# Reading a Minibinder Interface, One Substitution at a Time

The target is a DUF1795 domain-containing protein from Actinomycetota.

Target sequence: MRLSSHGLSAVLPSGWEGAFTTAREAPAVRTAAGVTTRAVPSLPTLHLANFALPPDRGDFGSGAVDVMGARHAFVSVLEYGPECVGTALFSEAGLPRHLTAGDFSPRALQRTRSGQAGLQVFFTEAGRAFCLYVVLGHRGNAATLAGEVSRTLANVTIGPAA

Starting binder, the first reference: MAKRIRFRLKGKYEYLEIEVYPPDVAVQKDPYEDDTILNVYMPEDYSDEEVKEVKKVVERILKEKGIEYEVL

Predicted complex (target, then binder):
Amino acid sequence: MRLSSHGLSAVLPSGWEGAFTTAREAPAVRTAAGVTTRAVPSLPTLHLANFALPPDRGDFGSGAVDVMGARHAFVSVLEYGPECVGTALFSEAGLPRHLTAGDFSPRALQRTRSGQAGLQVFFTEAGRAFCLYVVLGHRGNAATLAGEVSRTLANVTIGPAA
Amino acid sequence: MAKRIRFRLKGKYEYLEIEVYPPDVAVQKDPYEDDTILNVYMPEDYSDEEVKEVKKVVERILKEKGIEYEVL
Repeated sequence: MRLSSHGLSAVLPSGWEGAFTTAREAPAVRTAAGVTTRAVPSLPTLHLANFALPPDRGDFGSGAVDVMGARHAFVSVLEYGPECVGTALFSEAGLPRHLTAGDFSPRALQRTRSGQAGLQVFFTEAGRAFCLYVVLGHRGNAATLAGEVSRTLANVTIGPAA
Repeated sequence: MAKRIRFRLKGKYEYLEIEVYPPDVAVQKDPYEDDTILNVYMPEDYSDEEVKEVKKVVERILKEKGIEYEVL
């Protein structure tokens, strides 16, 4: 399956689903001058999973991660506003495409759920700032699931938004 | 690894805006059901003092807005 929107594209392996969703809330990022800026509104968030994605789900997987089995993974790629590009938090170069079991921890989860482990990475690619968020259904399967997620992320391309 | 402070806000705050000063801080909000998880991420090289200062700023904002919360 192929999908693309706003300069992001993905070619999904067998057993994987993907969708672009409108962000429920644009991530809030602050300027040095104290002026509140909103992340670019209406930019789609990319969600990927090796299970059926519930249509009513949050940016960080609420509603979806709640129904995950032990061999499932949920991936979210969320974009931030242009003021984030080049800052220390977003200084990692490019989407991480080679994940291992050791990259995942229950402490990285937005909401703690028994057995689950997560990953949160902030990065910049193609002059655009993003967060990668991944939830694994059970940490006992992290080596296998990290491999599946890595193969799926290898087929994600990030280019200019135009 | 980014440094993180987590809060549980008592209530589903879908439209809450939080303004934090310095430019390297990202705020993520996950409202779901009857609470909201708020994560504040900072660069790995923030000192313990800088992290504490960010925490104080966030707590002040939440108190000013009348939001009941706990630190996780």

Every structure and every verdict on binding below comes from computed predictions of the interface, not from a laboratory measurement.

## Gln28→Tyr

Introducing Gln28→Tyr into the binder is predicted to lower its affinity for the target by a large margin, so the reference stays as it is. Gln28 sits on the binder's second strand, where it rests against the target's Phe60 and hydrogen-bonds to the target's Tyr80, Gln110 and Gln120. The model gives no reliable placement for the mutant, so its new contacts cannot be read. A likely reason is size: tyrosine is much bulkier than glutamine and lacks its amide.

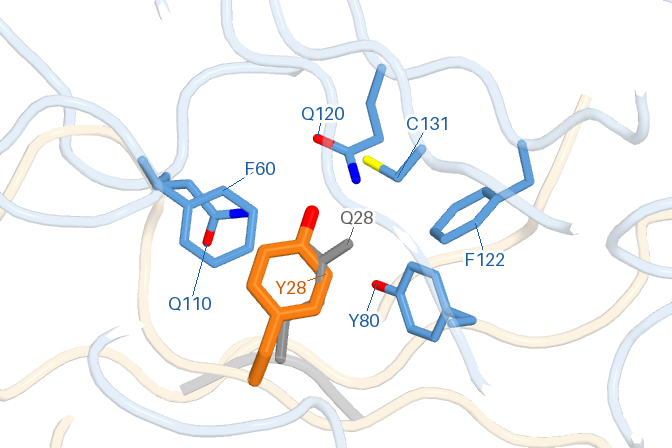
Close-up of Gln28→Tyr, with the variant laid onto the earlier design's pose: old side chain gray, new one orange, and the target's Phe60, Tyr80, Gln110, Gln120, Phe122 and Cys131 blue. In every panel, a dashed line is a polar contact in that particular model; only those that persist from model to model count as bonds in the text.

## Asp35→Ser

Modeling suggests that, upon Asp35→Ser, the binder retains its affinity for the target, and the reference is unchanged. Asp35, on the third strand, forms a salt bridge with the target's Arg111, and its backbone hydrogen-bonds to the same residue. Ser35 makes no lasting contact, and the binder's Asp30 also lets go of Arg111. In exchange, Tyr32 of the binder now packs against Arg111, and the backbone of Pro31 bonds to the target's Ser62. These gains may offset the lost charge pairing.

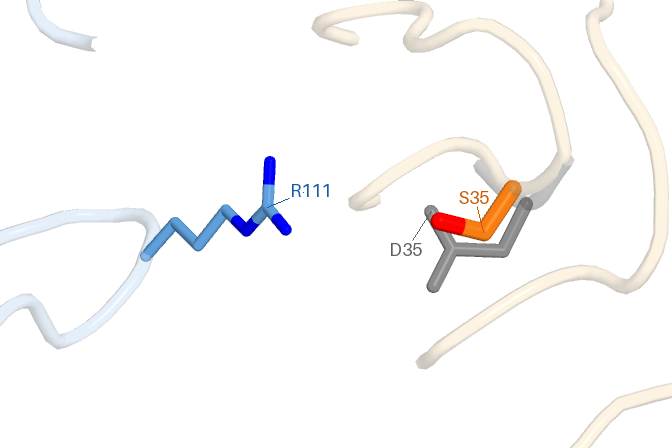
Close-up of Asp35→Ser, with the target's Arg111.

## Thr36→Gln

For the Thr36→Gln mutant, predicted binding to the target probably persists unchanged, and the reference carries on. Thr36 is a third-strand residue with only a glancing contact to the target's Arg111; Gln36 has no stable contact at all. Around it, the binder's Ala2 reaches the target's Phe122, Glu33 packs on Arg111, and Asp30 trades its backbone bond to Arg111 for a side-chain bond to the backbone of Gly61. Ala26 loses Phe90 and Tyr32 loses Ser62. With so little contact at stake at position 36, a neutral result is unsurprising.

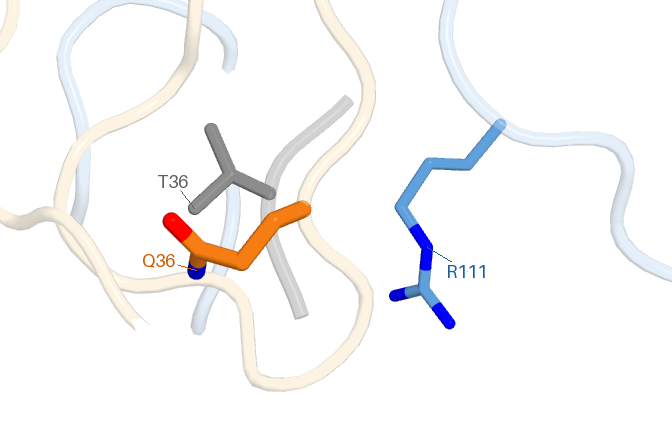
Close-up of Thr36→Gln, with the target's Arg111.

## Pro43→Lys

As long as Pro43→Lys is included, the binder is expected to underperform the reference, and by a wide margin; the substitution is dropped. Pro43 lies in a loop and packs against the target's Ala88 and Leu89, both nonpolar. The mutant has no trustworthy modelled placement, so what Lys43 touches is unknown. The probable problem is polarity: lysine brings a positive charge to a spot where the partner side chains are greasy.

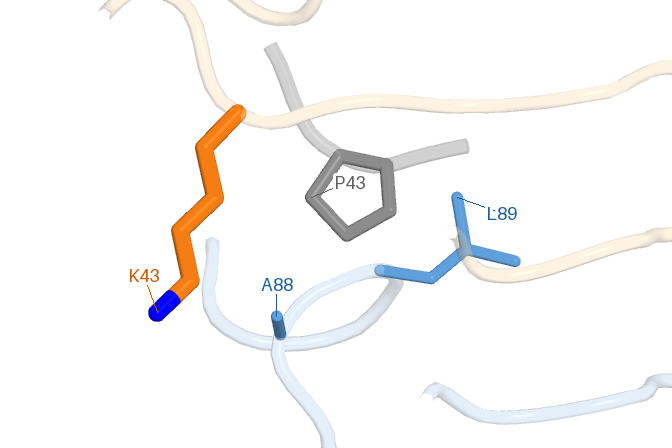
Close-up of Pro43→Lys, with the target's Ala88 and Leu89.

## Tyr41→His

Incorporating Tyr41→His is not expected to alter affinity, and the reference remains in place. Tyr41, on the third strand, packs on the target's Gln120 and Phe122. His41 keeps Phe122, adds Leu89, and turns the Gln120 contact into a hydrogen bond. Both side chains are aromatic and can also take part in polar contacts, which may be why the exchange costs nothing noticeable.

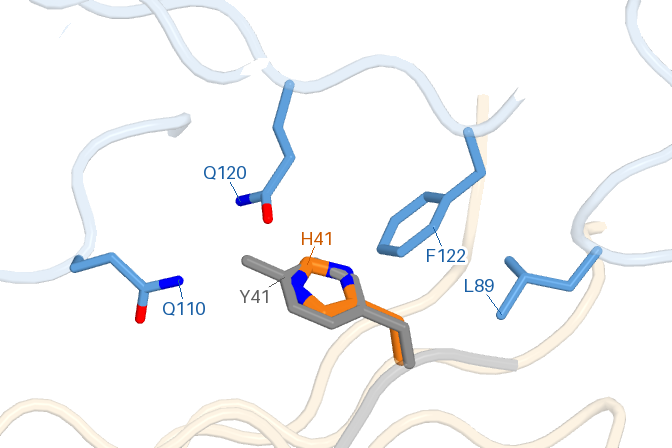
Close-up of Tyr41→His, with the target's Leu89, Gln110, Gln120 and Phe122.

## Arg4→Leu

The predicted effect of Arg4→Leu on binding is detrimental, so the substitution is not kept. Arg4, on the first strand, uses its side chain to hydrogen-bond to the target's backbone at Arg107 and Leu109. Leu4 holds no steady contact, and the whole pose shifts. The binder's Arg6 moves its own bond from the backbone of Gln110 to that of Leu109. Leucine's side chain cannot form hydrogen bonds, and that loss plausibly accounts for the drop.

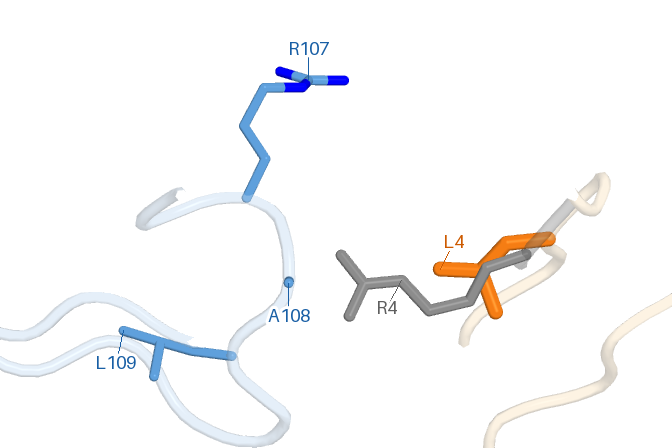
Close-up of Arg4→Leu, with the target's Arg107, Ala108 and Leu109.

## Asp24→Val

Introducing Asp24→Val into the binder is predicted to keep its affinity for the target about where it was, and the reference stands. Asp24 is a loop residue that packs on the target's Thr87. Val24 loses that contact, and elsewhere the binder's Asn39 gives up its hydrogen bond to the target's Gln110. Since the model registers no clear penalty, the Thr87 contact probably contributes little in this context.

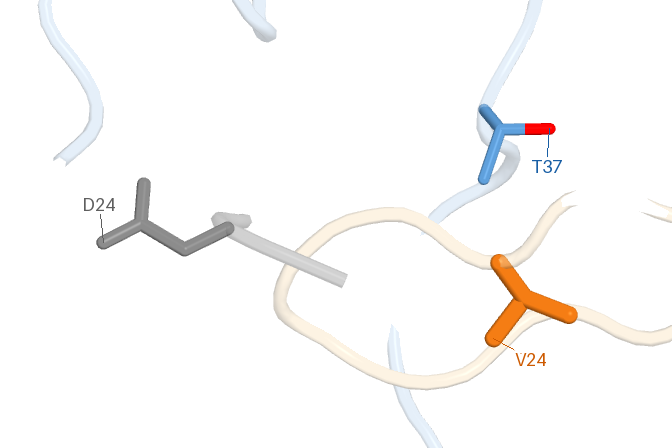
Close-up of Asp24→Val, with the old binder laid onto the new pose, and the target's Thr37.

## Glu14→Arg

Modeling suggests that, upon Glu14→Arg, the binder again holds its affinity for the target, with no change of reference. Glu14 sits in a loop and makes no steady contact. Arg14 forms a salt bridge with the target's Asp56, as opposite charges can, while the binder's Ala26 loses its packing on Phe90. A new salt bridge does not guarantee a predicted gain; here its benefit may be small, or cancelled by the loss.

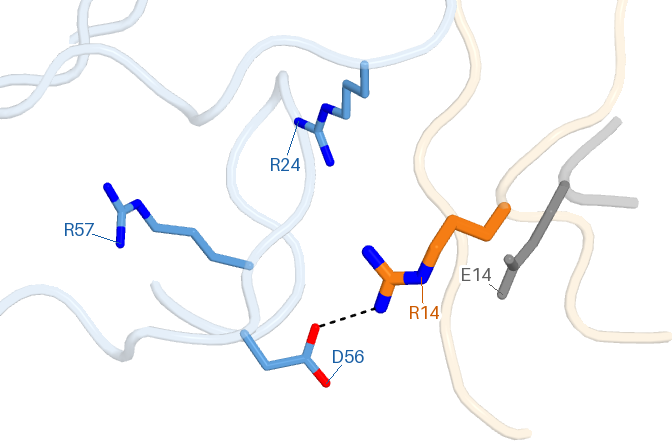
Close-up of Glu14→Arg, with the target's Arg24, Asp56 and Arg57.

## Ala26→Val

For the Ala26→Val mutant, predicted binding to the target probably improves, and Val26 is carried forward into a new reference. Ala26 lies on the second strand and packs on the target's Tyr80, Phe90 and Phe122. Val26 keeps all three and adds Leu89. The likely reason is that a somewhat larger nonpolar side chain offers more surface to this largely hydrophobic, aromatic patch.

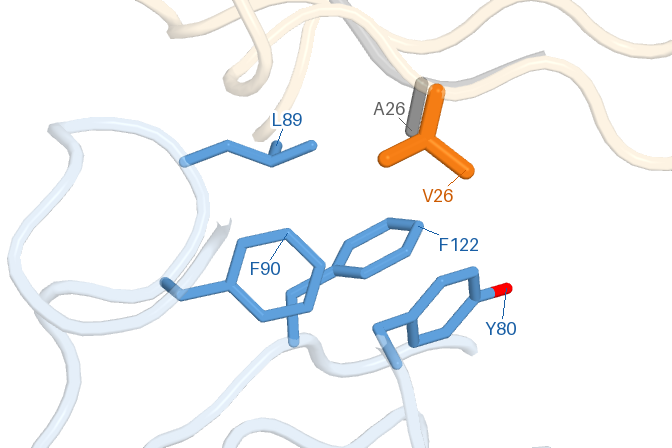
Close-up of Ala26→Val, with the target's Tyr80, Leu89, Phe90 and Phe122.

## Ile37→Tyr

As long as Ile37→Tyr is included, the binder is expected to outbind the reference it came from, so Tyr37 joins Val26 in the next reference. Position 37 is on the third strand, and both isoleucine and tyrosine pack on the target's Arg111. Tyrosine's larger, aromatic face may suit the long arginine side chain better. The neighborhood changes too: the binder's Asp30 leaves Arg111 to pack on Phe60 and hydrogen-bond to the backbone of Gly61, and Arg6 switches from the backbone of Gln110 to that of Leu109. The model does not separate these effects from the direct one.

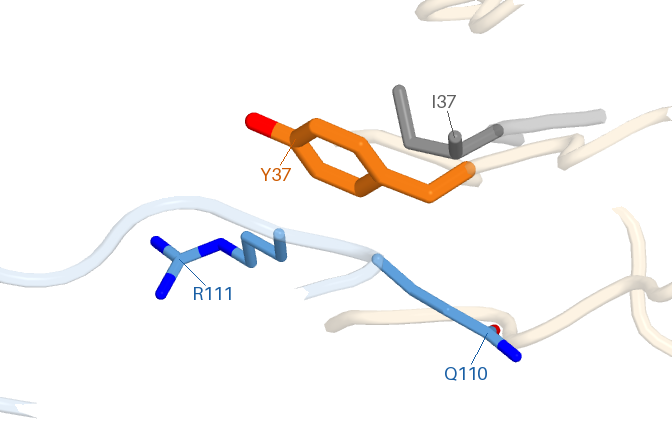
Close-up of Ile37→Tyr, with the target's Gln110 and Arg111.

## Tyr21→Asp

Incorporating Tyr21→Asp is predicted to boost affinity, and Asp21 is kept alongside Val26 and Tyr37. Tyr21 is in a loop and packs on the target's Thr31 and Ala32; Asp21 has no steady contact. The contacts therefore do not explain the gain, since the mutant loses touch here and is still favored. One possibility is that a small, charged residue is simply more comfortable than a large aromatic one at this spot.

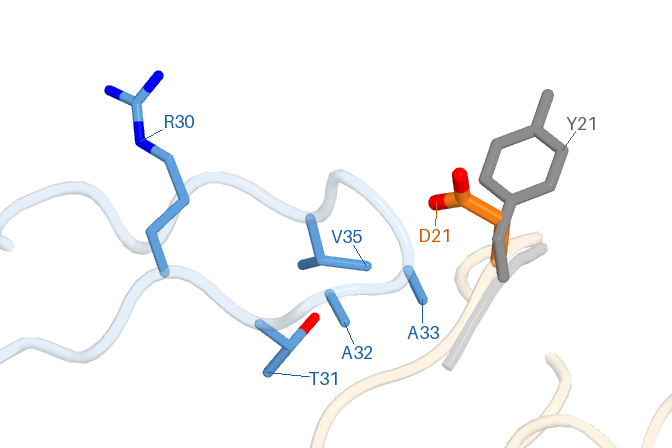
Close-up of Tyr21→Asp, with the target's Arg30, Thr31, Ala32, Ala33 and Val35.

## Asp30→Pro

The predicted effect of Asp30→Pro on binding is strongly detrimental, and the reference keeps its aspartate. In the present reference, second-strand Asp30 packs on the target's Gly58, Phe60 and Ser62, and its side chain hydrogen-bonds to the backbone of Phe60, Gly61 and Ser62 and to Ser62 itself. Pro30 touches only Phe60 and Gln110. The pose shifts, and the binder's Pro23 and Asp24 lose contacts with Glu83 and Leu89. Proline's side chain cannot form hydrogen bonds, which probably explains much of the fall.

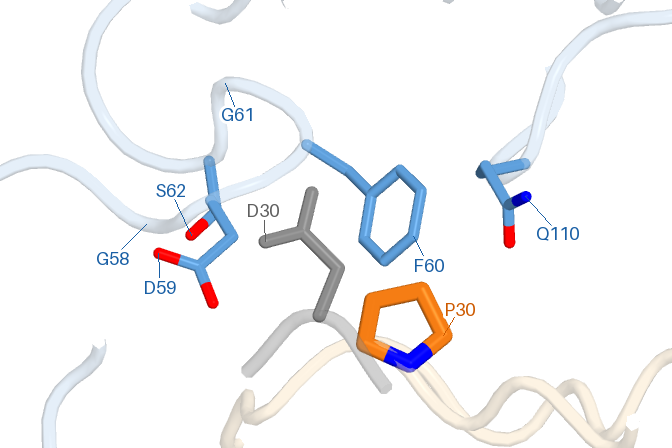
Close-up of Asp30→Pro, with the target's Gly58, Asp59, Phe60, Gly61, Ser62 and Gln110.

## Tyr32→Ile

Introducing Tyr32→Ile into the binder is predicted to lower its affinity for the target sharply, so Tyr32 stays. This loop tyrosine packs on the target's Ser62, Val65, Asp66 and Arg111. Ile32 keeps only Ser62, picks up Arg57 and Gly58, and comes with a shifted pose in which the binder's Asp24 loses its bond to the backbone of Leu89. Isoleucine is smaller and has no aromatic ring, so it is probably less able to span the same group of residues.

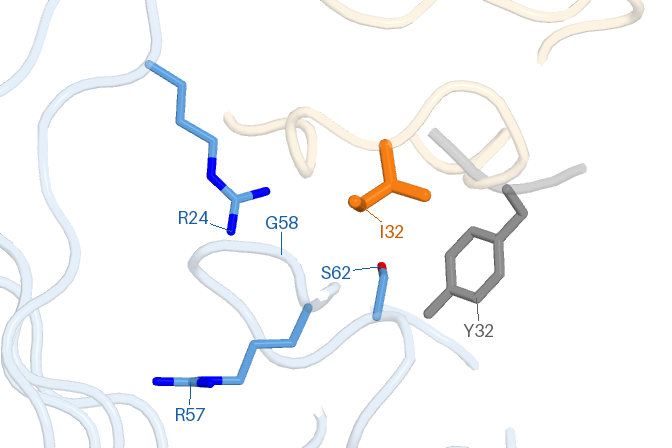
Close-up of Tyr32→Ile, with the old binder laid onto the new pose, and the target's Arg24, Arg57, Gly58 and Ser62.

## Gln28→Thr

Modeling suggests that, upon Gln28→Thr, the binder loses affinity for the target, and the reference is retained. This revisits the second-strand glutamine, now in the improved background, where it still packs on the target's Phe60 and bonds to Tyr80, Gln110 and Gln120. Thr28 keeps Phe60 and Gln110 but loses the other two bonds. Threonine is polar but shorter, so reach is the likely shortfall.

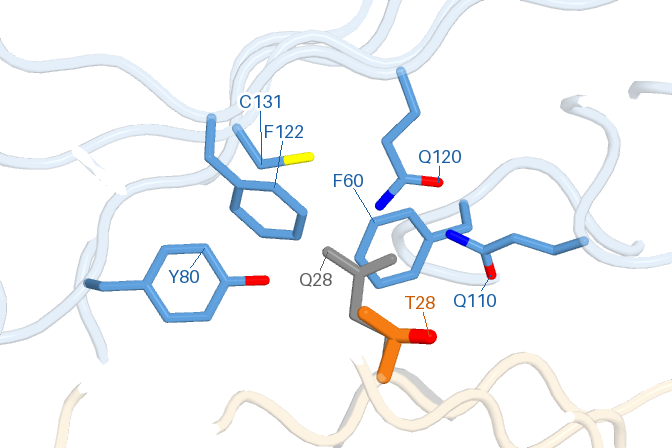
Close-up of Gln28→Thr, with the target's Phe60, Tyr80, Gln110, Gln120, Phe122 and Cys131.

## Gln28→Met

For the Gln28→Met mutant, predicted binding to the target probably deteriorates, and severely; Gln28 remains in the reference. Met28 is close to glutamine in length and gathers plenty of packing, on the target's Phe60, Tyr80, Phe122 and Cys131. It makes none of the three hydrogen bonds, however. Nonpolar contact apparently does not compensate for polar partners left unsatisfied. The binder's Asp24 and Asp30 also lose some contacts.

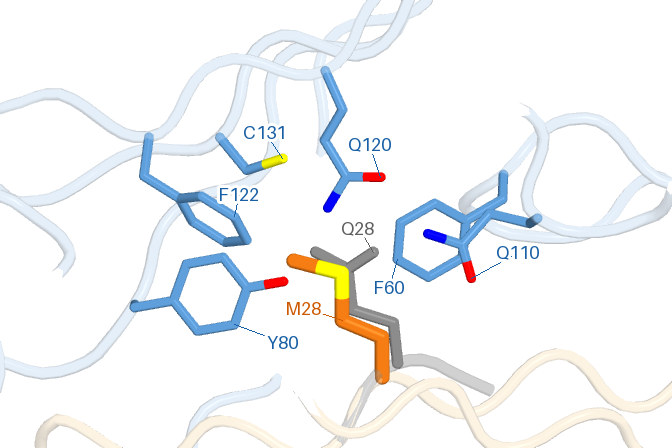
Close-up of Gln28→Met, with the target's Phe60, Tyr80, Gln110, Gln120, Phe122 and Cys131.

## Asp21→Val

As long as Asp21→Val is included, the binder is expected to underperform the reference, so Asp21 stays. Neither residue has a steady contact from this loop position. The visible changes are elsewhere: the binder's Asp24 loses the target's Phe90, and Asp30 loses Gly58. Taken with the earlier tyrosine, the result hints that a charged residue is preferred here over a nonpolar or aromatic one, though no direct contact shows why.

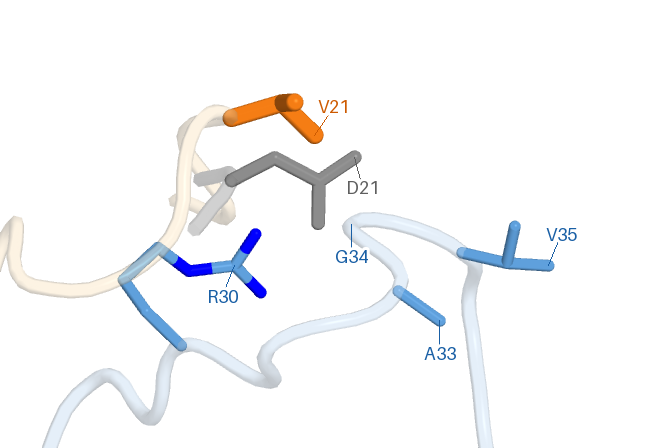
Close-up of Asp21→Val, with the target's Arg30, Ala33, Gly34 and Val35.

## Val20→Tyr

Incorporating Val20→Tyr is predicted to reduce affinity, and the reference is unchanged. Val20, also in the loop, has no steady contact, and Tyr20 merely grazes the target's Arg38. Meanwhile the binder's Asp24 loses its packing on Thr87, Leu89 and Phe90. A salt bridge between the binder's Asp35 and the target's Arg111 appears but does not rescue the prediction. The added bulk may disturb the loop without earning useful contact.

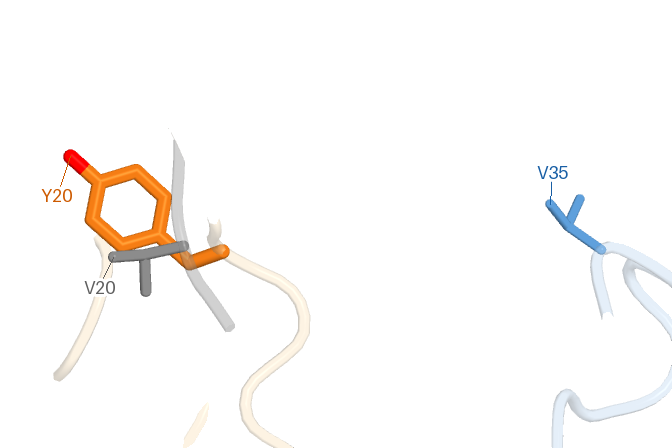
Close-up of Val20→Tyr, with the target's Val35.

## Glu19→Val

The predicted effect of Glu19→Val on binding is neutral, and the reference is kept. Glu19 is a loop residue with no steady contact, whereas Val19 packs on the target's Arg30. The binder's Glu17 also gains packing on Pro27, but Glu14 now lies close to the target's Asp56, and like charges repel. The small gains and this drawback may roughly balance.

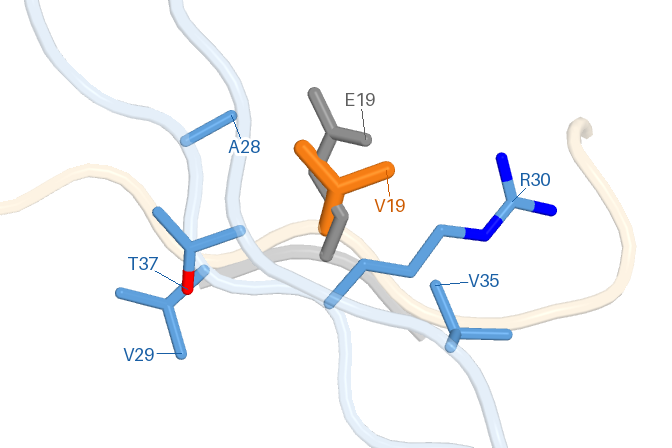
Close-up of Glu19→Val, with the target's Ala28, Val29, Arg30, Val35 and Thr37.

## Glu64→Asn

Introducing Glu64→Asn into the binder is predicted to keep its affinity for the target essentially the same, so the reference stands. Position 64 is on the binder's helix, and neither side chain makes a steady contact. With nothing gained or lost at the interface, a neutral prediction is what one would expect.

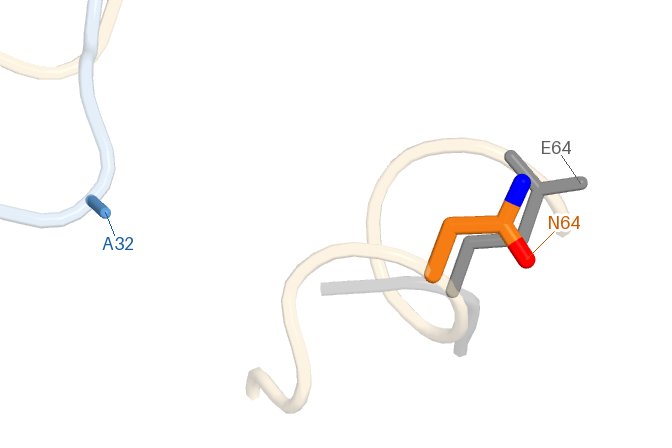
Close-up of Glu64→Asn, with the target's Ala32.

## The Final Design

The best design overall is the last reference, which combines Ala26→Val, Ile37→Tyr and Tyr21→Asp. It is predicted to bind far better than the starting binder, and each of the three substitutions improves the prediction when it is added.

Final binder sequence: MAKRIRFRLKGKYEYLEIEVDPPDVVVQKDPYEDDTYLNVYMPEDYSDEEVKEVKKVVERILKEKGIEYEVL

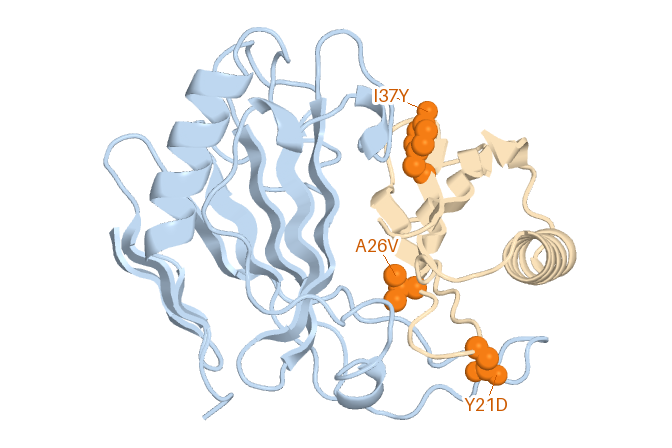
The whole final complex, with the target pale blue, the binder pale orange, and the side chains that differ from the start shown as orange spheres.

## What This Target Wants from a Binder

The predictions favor a binder that matches each part of the surface in kind. At the center, position 28 calls for a side chain that is both long enough and polar enough to serve the target's Tyr80, Gln110 and Gln120. Glutamine does this; threonine, methionine and tyrosine all score as losses. Beside it, position 26 favors a modest nonpolar side chain against Tyr80, Leu89 and Phe90, with valine preferred to alanine.

Position 30 favors aspartate, which hydrogen-bonds along the target's Phe60 to Ser62 stretch, and proline is best avoided there. Position 32 favors tyrosine over isoleucine, next to Ser62, Val65, Asp66 and Arg111. Arg111 also appears to welcome an aromatic partner at position 37, although that gain arrives together with rearrangements nearby. At position 4, arginine's bonds to the target's backbone look worth protecting from a nonpolar replacement. At position 43, proline suits Ala88 and Leu89, and lysine should be avoided.

Other positions are more forgiving. Position 41 accepts tyrosine or histidine. Positions 24, 35 and 36 tolerate the single changes tried, but only in the starting background; Asp24 has more contacts in the final design, so its tolerance there is untested. In the loop, aspartate is favored at position 21 for reasons the contacts do not reveal, and a bulky tyrosine at position 20 is disfavored.

The broader lesson is that counting new contacts is not enough. A salt bridge from position 14 brings no predicted gain, and methionine's ample packing at position 28 does not make up for its missing hydrogen bonds. What the predictions reward is chemistry that fits the residues already there.